The target is the bacterial anaerobic ribonucleoside-triphosphate reductase-activating protein.

Target sequence: MRYGQIRQYDIANGPGIRATVFVTGCSRRCVNCFNEEYQDFNAGSEWTAAETERLISYLQDDTNSGLTLLGGEPMENAEDLLALVQAVRRAVPEKSIWVYSGFLYEEILTQPARKALLEACDVLVDGPFVDAMKDPGLYFRGSSNQRIIDVAKSREAGRAVLLWPDGR

Starting minibinder sequence: SKKMKVDPKILVEIAENAKEDAEKNPNFLDRVFKFLVFLASKYQKSQEAVDLGKKYEKLEGKERMEALSELLEVFKAL

Here is the predicted structure of the unmutated complex.
């Protein structure tokens, strides 16, 4: 897979201070995407073992709250990201893992590789950015159609279960 | 109590990244601003950041983005 950025200190895309990976590649081509520079599958740099070691070192820092997967579309890199998430779980099992996707939770479940990545994460932020539904008061999302989903509880319930039931 | 070992340069980097994100997507402005005030209060006990947080609540529109630039300067002075 390829990536546009590995950010050591990110406060915009999940709770606390997170390490965030911005992968490249998105076939959805969402209108008014805030990460347009990450849509091209050929953009960015190649992910190697050196990047995995660098990311793990960021996650080991005491200030770090966890890992966020974002960028273009993480679910377009599901197999490679699953391998990364498994390495992260072995090295820093206590850190939370958030993943963003323009696909819906229900859509992700229909694709075996995407489902596997989803189930290896703790939280999914699903849904495309929809400009007509944008709301500047939302936590960690751009538009009200997007959901913040507790992956473990959703798997147990057999349906999407929100991390914060009040919807904010 | 023991101050957590957070390098002030790390806090400036966090604030710079947050400002860039809020400029790119204004929907993040309120949350990133409030979390930066929290970080400055928690790790540096900055009353200046707390006071700017109170001022921010009374601002609107582009004045809130200008307040974020002011908060970044507070971080640079820590």
């Amino acid at each position: 897979m390829r990536y546009g950025q590995i950010r050591q200190y990110d406060i915009a895309n999940g709770p606390g201070i997170r390490a965030t990976v911005f992968v490249t590649g998105c076939s959805r081509r969402c209108v008014n995407c805030f990460n347009e520079e990450y849509q091209d599958f050929n953009a960015g740099s190649e992910w190697t073992a050196a990047e995995t070691e660098r990311l793990i070192s960021y996650l080991q820092d005491d200030t770090n709250s966890g890992l966020t997967l974002l960028g273009g579309e993480p679910m377009e890199n599901a197999e490679d990201l699953l391998a990364l998430v498994q390495a992260v779980r072995r090295a820093v099992p206590e850190k939370s893992i958030w993943v963003y996707s323009g696909f819906l939770y229900e859509e992700i479940l229909t694709q075996p590789a995407r489902k596997a990545l989803l189930e290896a994460c703790d939280v999914l932020v699903d849904g495309p950015f929809v400009d007509a539904m944008k709301d500047p008061g939302l936590y960690f999302r751009g538009s009200s159609n997007q959901r913040i989903i507790d992956v473990a509880k959703s798997r147990e319930a057999g349906r999407a279960v929100l991390l914060w039931p009040d919807g904010r | 109590s023991k101050k957590m070992k957070v390098d002030p340069k790390i806090l400036v980097e966090i604030a710079e990244n947050a400002k860039e994100d809020a400029e790119k997507n204004p929907n993040f402005l309120d949350r990133v601003f409030k979390f930066l005030v929290f970080l400055a209060s928690k790790y540096q006990k900055s009353q200046e950041a707390v006071d700017l947080g109170k001022k921010y609540e009374k601002l609107e529109g582009k004045e809130r983005m200008e307040a974020l630039s002011e908060l970044l300067e507070v971080f640079k002075a820590l």

All structures and binding outcomes here are a computer model's predictions, not measurements.

The first candidate changes binder valine 32 to isoleucine, in the second helix, and is predicted to be neutral. Valine rests against the target's Ala12, while isoleucine rests against neighbouring Ile11. One nonpolar contact seems to stand in for another, and the starting design remains the best design so far.

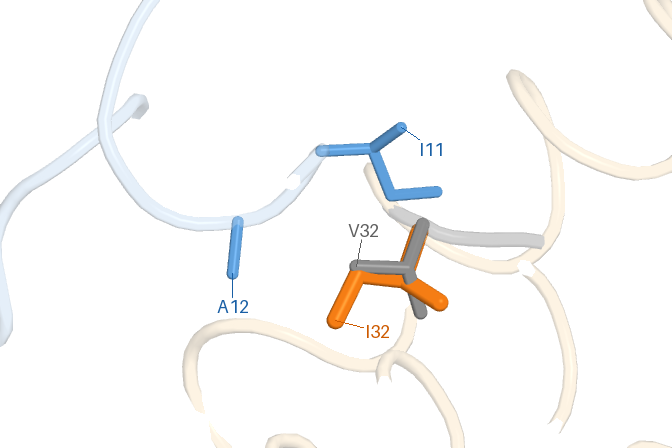
Binder valine 32 (gray) to isoleucine (orange), with target Ile11 and Ala12 in blue. In every panel, a dashed line is a polar contact in that particular model; the text goes by what most predictions agree on, which may be fewer bonds.

Changing lysine 24 to leucine, at the end of the binder's first helix, leaves the modelled interaction about the same. The salt bridge to target Glu37 disappears, and leucine only grazes target Phe34. The charge pair appears dispensable, but the replacement brings no gain and is not kept.

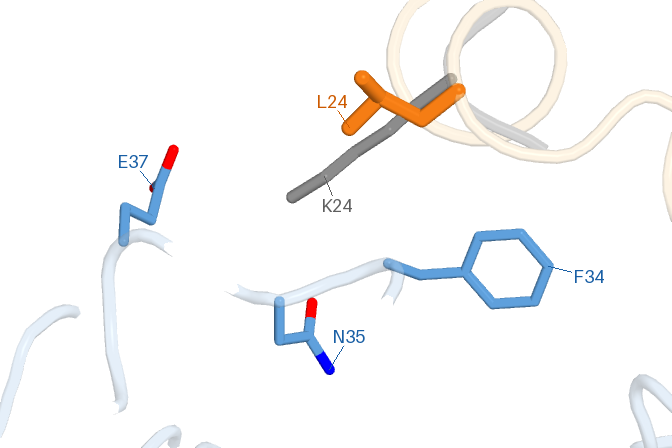
Lysine 24 to leucine, near target Phe34, Asn35 and Glu37.

With isoleucine 14 to tryptophan, in the first helix, the modelled interaction gets much weaker. Isoleucine lies against the target's Tyr9, Ile11 and Ile17, whereas the tryptophan candidate cannot be placed reliably on the target. The double ring is probably too bulky for this nonpolar patch.

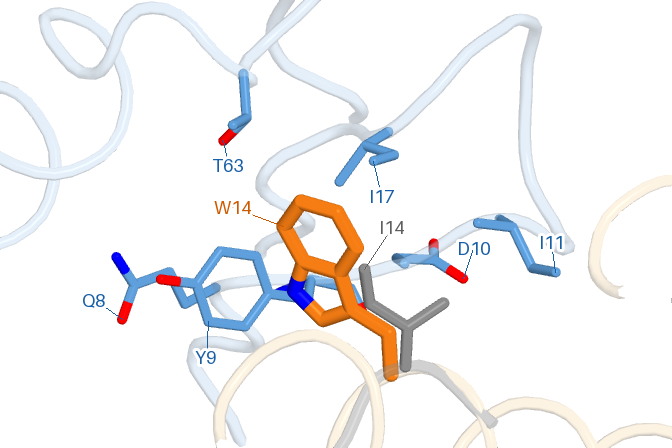
Isoleucine 14 to tryptophan, laid onto the earlier design's pose, with target Tyr9, Ile11 and Ile17.

Isoleucine 14 to phenylalanine is predicted to be strongly deleterious too. Packing against the same target patch again gives way to an uncertain arrangement. Both aromatic side chains are hydrophobic, which points to size or shape as the difficulty.

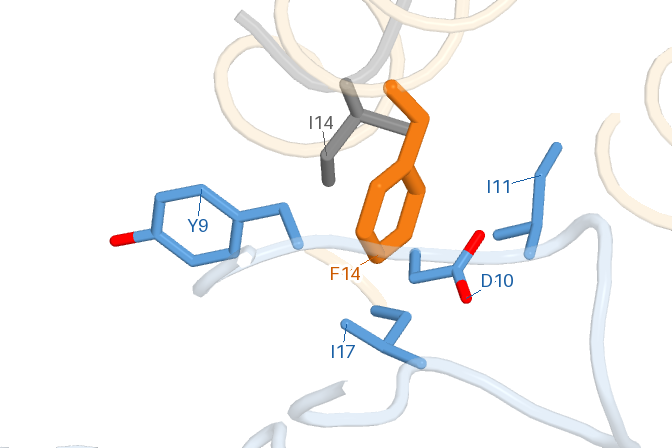
Isoleucine 14 to phenylalanine, beside target Tyr9, Ile11 and Ile17.

In the second helix, phenylalanine 28 to tyrosine is neutral in the prediction. Either ring contacts target Ala12, and the added hydroxyl gains no hydrogen bond across the interface. Elsewhere, binder Glu20 comes close to the similarly charged target Glu37, with no evident net cost. The binder keeps Phe28.

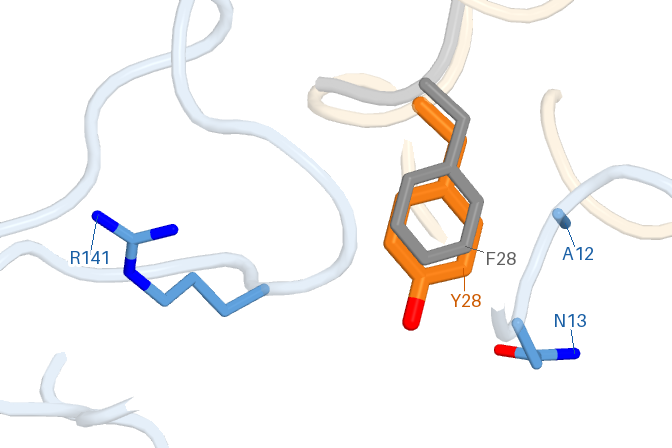
Phenylalanine 28 to tyrosine, with target Ala12, Asn13 and Arg141.

One position earlier, asparagine 27 to glutamate weakens the modelled interaction. Asparagine sits against target Pro136 and hydrogen bonds to the backbone of target Gly142. The glutamate candidate has no dependable placement. Its side chain is longer, charged and unable to donate a hydrogen bond, so it may suit that backbone less well.

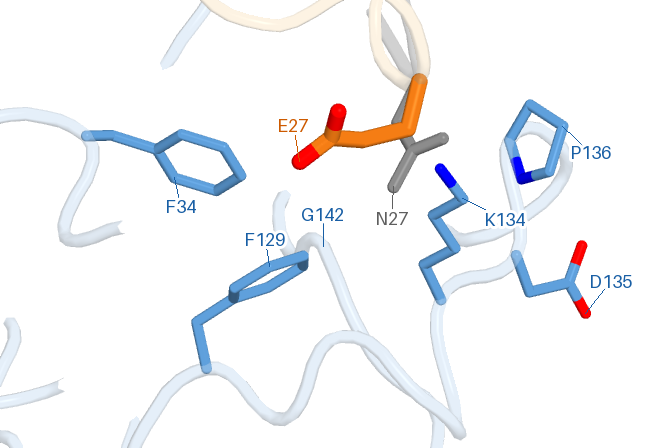
Asparagine 27 to glutamate, among target Lys134, Asp135, Pro136 and Gly142.

Arginine 31 to lysine, also in the second helix, is predicted to be deleterious. Arginine hydrogen bonds to the target backbone at Ile11 and lies against target Tyr139 and Phe140. With lysine, the binding geometry becomes uncertain. Since the positive charge is preserved, the flat guanidinium group and its hydrogen bond donors are likely what matter.

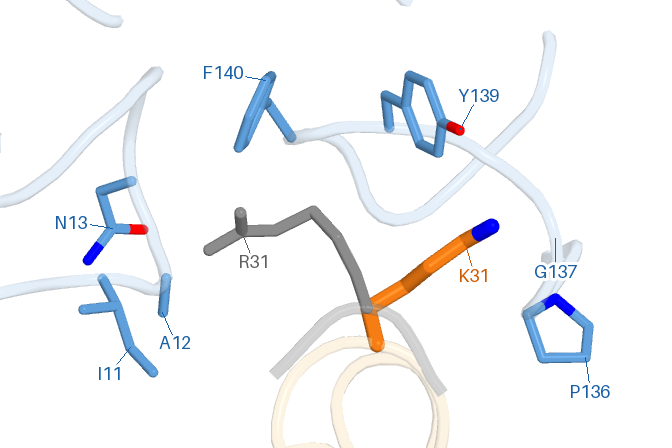
Arginine 31 to lysine, with target Ile11, Tyr139 and Phe140.

Shortening isoleucine 10 to valine, in the first helix, makes no appreciable difference to predicted binding. Both branched side chains touch target Tyr9, so the extra carbon seems to add little. The starting design is still the best design so far.

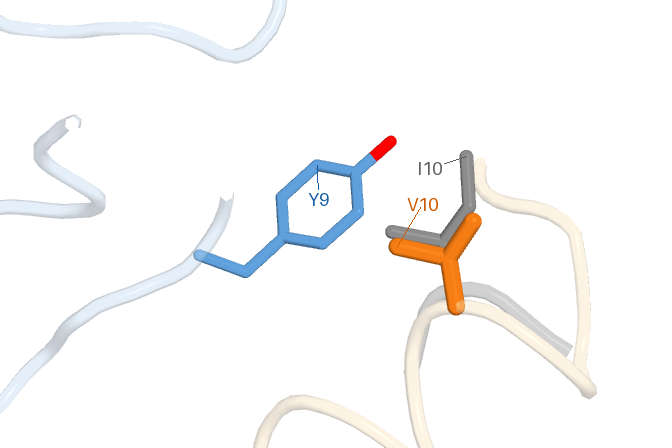
Isoleucine 10 to valine, beside target Tyr9.

The modelled interaction gets weaker on changing arginine 31 to tryptophan. No clear bound arrangement emerges to replace arginine's contacts. A ring could in principle pair with target Tyr139 and Phe140, but it probably cannot also reach the target backbone as the long, flexible arginine does.

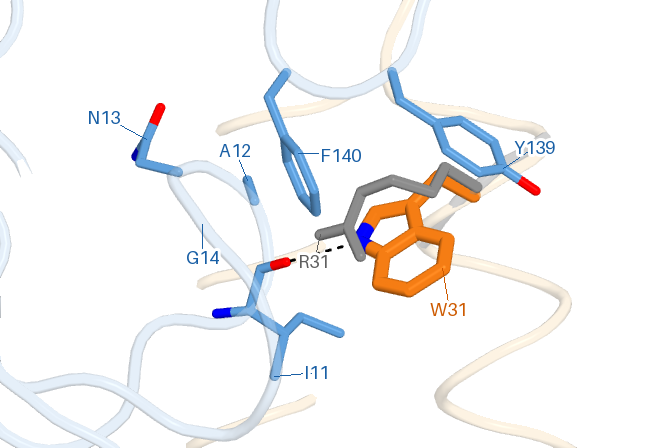
Arginine 31 to tryptophan, near target Ile11, Ala12, Tyr139 and Phe140.

Back in the first helix, lysine 24 to asparagine is predicted to be deleterious. The binder's position becomes unreliable, yet losing the salt bridge to target Glu37 cannot be the whole reason, because leucine loses it harmlessly. Lysine and leucine may both offer nonpolar surface near target Phe34 that the short, polar asparagine lacks.

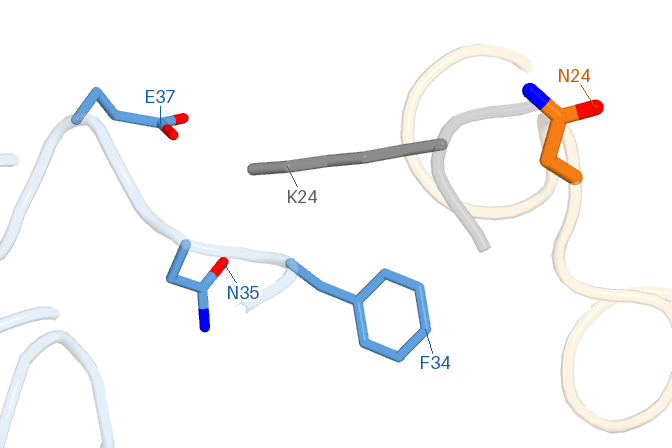
Lysine 24 to asparagine, laid onto the earlier design's pose, with target Phe34, Asn35 and Glu37.

Arginine 31 to isoleucine gives a weaker modelled interaction. The complex is poorly defined, and isoleucine has no polar side-chain group to bond with the backbone of target Ile11. Together with the lysine and tryptophan candidates, this suggests that neither charge nor hydrophobic bulk alone substitutes for arginine.

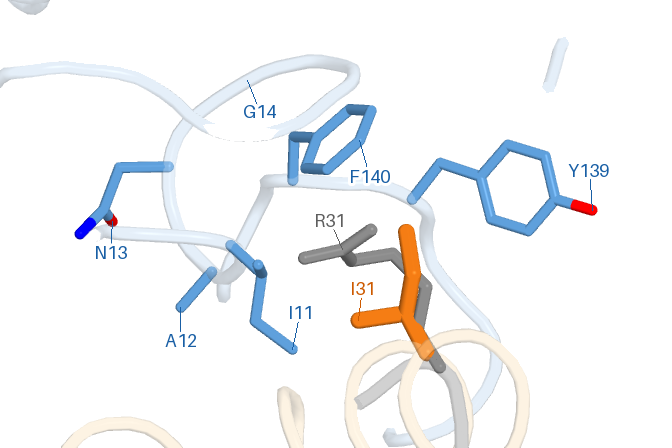
Arginine 31 to isoleucine, with target Ile11, Tyr139 and Phe140.

Lengthening aspartate 21 to glutamate, in the first helix, is deleterious in the prediction. Aspartate forms a salt bridge with target Arg7 and touches target Ala12, while sitting close to the negative charge of target Asp10. Glutamate carries the same charge but yields no trustworthy placement, so the site may lack room for a longer chain.

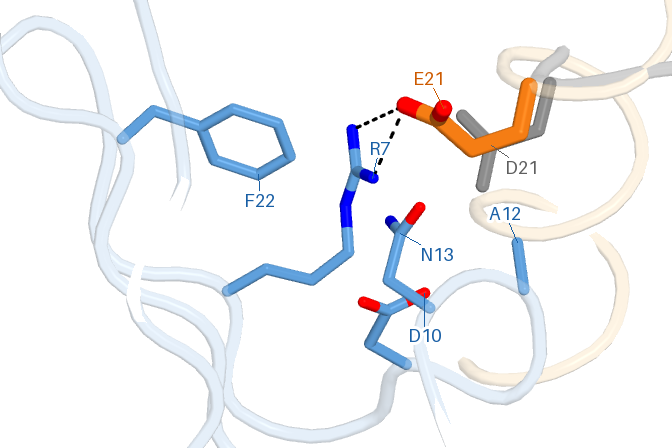
Aspartate 21 to glutamate, near target Arg7, Asp10 and Ala12.

A helical turn away, alanine 18 to isoleucine also weakens the modelled interaction. Alanine's methyl group meets target Ile11, and with isoleucine the binder finds no settled position. A branched side chain plausibly holds the helix too far from the target. No replacement has been carried forward up to this point.

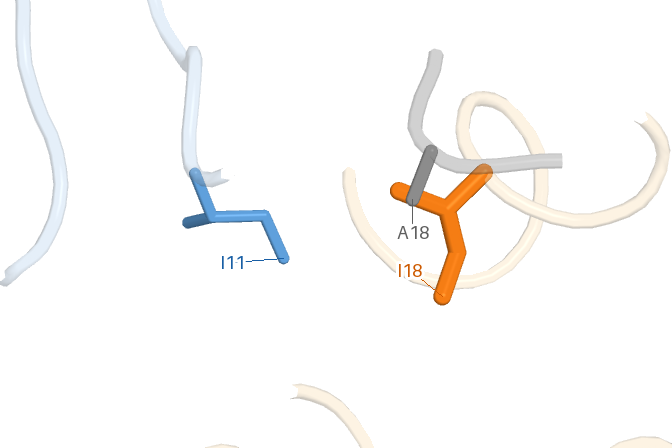
Alanine 18 to isoleucine, beside target Ile11.

Isoleucine 14 to alanine is predicted to be strongly beneficial. Where isoleucine presses on target Tyr9, Ile11 and Ile17, alanine only brushes the first two, and binder Glu20 moves near the like charge of target Glu37. These contacts do not explain the gain. Given the large losses with both aromatic rings, a reasonable inference is that a small residue lets the helix seat better. This becomes the best design so far.

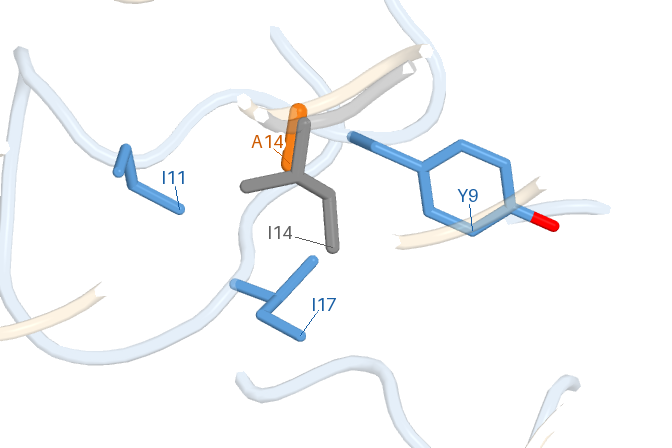
Isoleucine 14 to alanine, with target Tyr9, Ile11 and Ile17.

On the Ala14 binder, phenylalanine 35 to tyrosine makes the modelled interaction stronger. This second-helix ring lies against target Ile11 and Gly16 both before and after, with no new hydrogen bond to account for the improvement. The hydroxyl may simply suit a partly exposed position. Tyr35 is carried forward with Ala14.

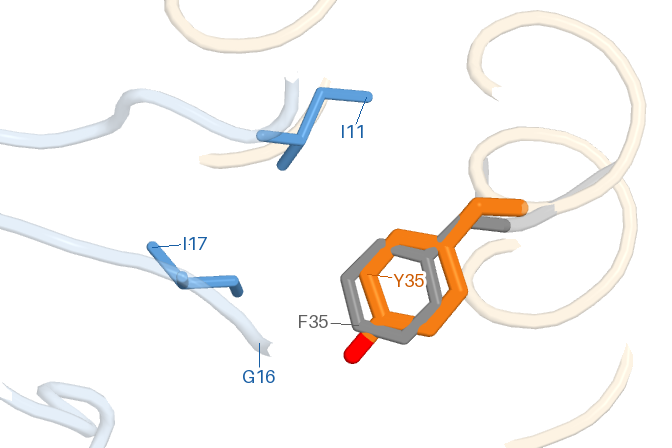
Phenylalanine 35 to tyrosine, near target Ile11, Gly16 and Ile17.

Aspartate 21 to serine is predicted to be beneficial. The salt bridge with target Arg7 becomes a hydrogen bond, the contact with target Ala12 goes, and this position no longer puts a negative charge beside target Asp10. Binder Asn17 also gains a backbone hydrogen bond to target Arg7. A small, neutral side chain seems to keep a polar link while easing repulsion and crowding. Ser21 joins Ala14 and Tyr35 in the best design so far.

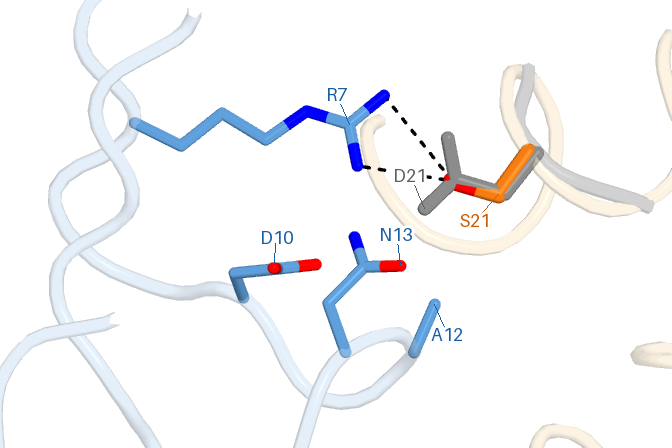
Aspartate 21 to serine, with target Arg7, Asp10 and Ala12.

Aspartate 7 to threonine, in the binder loop before the first helix, is predicted to be neutral. Neither residue makes lasting contact with the target, which fits the lack of effect. The replacement is not kept.

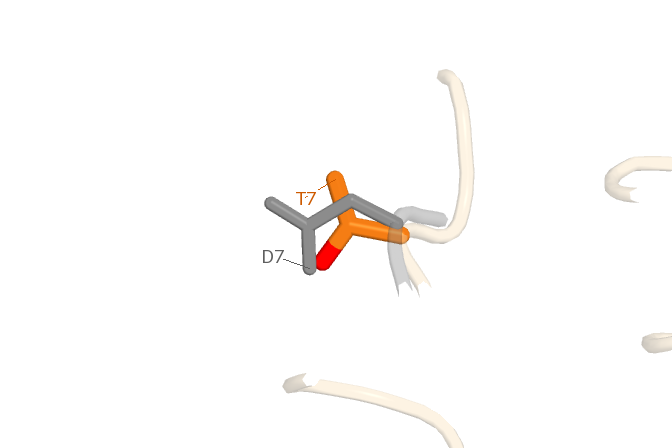
Aspartate 7 to threonine, with no target residue close enough to be drawn.

With serine 21 to arginine, the modelled interaction gets much weaker. Serine's hydrogen bond to target Arg7 gives way to a complex with no reliable geometry. Arginine probably crowds the site, as glutamate may, and would also bring a positive charge close to target Arg7. The binder keeps Ser21.

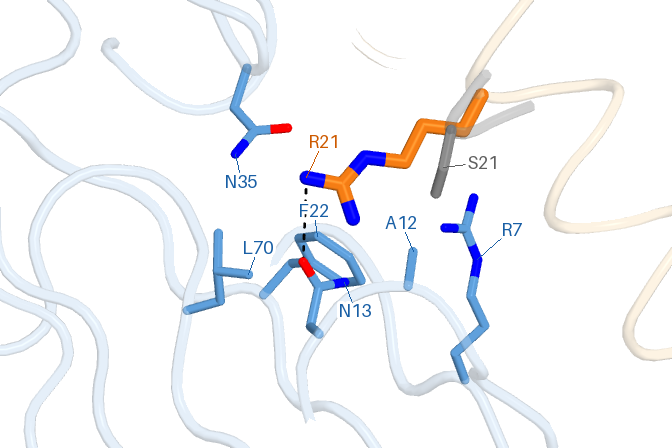
Serine 21 to arginine, among target Arg7, Ala12, Asn13 and Phe22.

The best design overall combines isoleucine 14 to alanine, phenylalanine 35 to tyrosine and aspartate 21 to serine, and its predicted interaction is much stronger than that of the starting design.

Final sequence: SKKMKVDPKILVEAAENAKESAEKNPNFLDRVFKYLVFLASKYQKSQEAVDLGKKYEKLEGKERMEALSELLEVFKAL

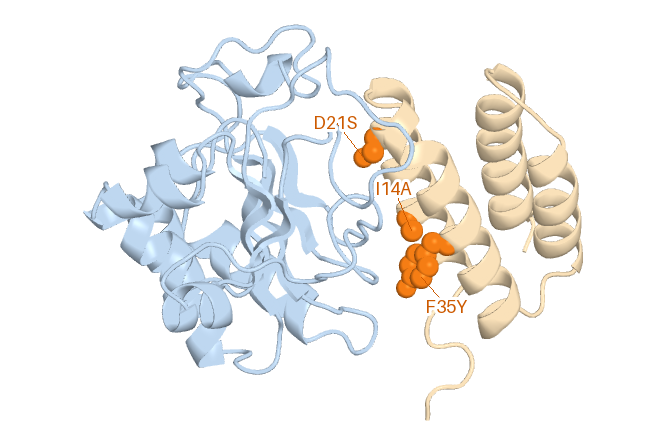
The whole final complex, with the target pale blue, the binder pale orange and the side chains that differ from the start as orange spheres.

The predictions favor a binder whose two contacting helices fit closely around the target loop bearing Tyr9, Ile11 and Ala12. On the first helix, that means small side chains: alanine at 14 and 18, and a neutral serine at 21 to hydrogen bond with target Arg7. In the confidently modelled final interface, binder Asn17 and Glu20 also engage that arginine, while binder Ile10 and Glu13 lie against target Tyr9. Position 24, near target Phe34, accepts lysine or leucine, apparently for their aliphatic carbons.

On the second helix, the predictions favor Asn27 and Arg31, which both combine packing with hydrogen bonds to the target backbone, and tyrosine over phenylalanine at 35. Binder Val32, Leu36 and Leu39 provide nonpolar cover for target Ile11, Ala12 and Ile17. The conservative replacements tried at binder positions 10, 28 and 32 make little difference. The choices to avoid are bulk at 14 or 18, long charged chains at 21, asparagine at 24, glutamate at 27 and giving up arginine at 31.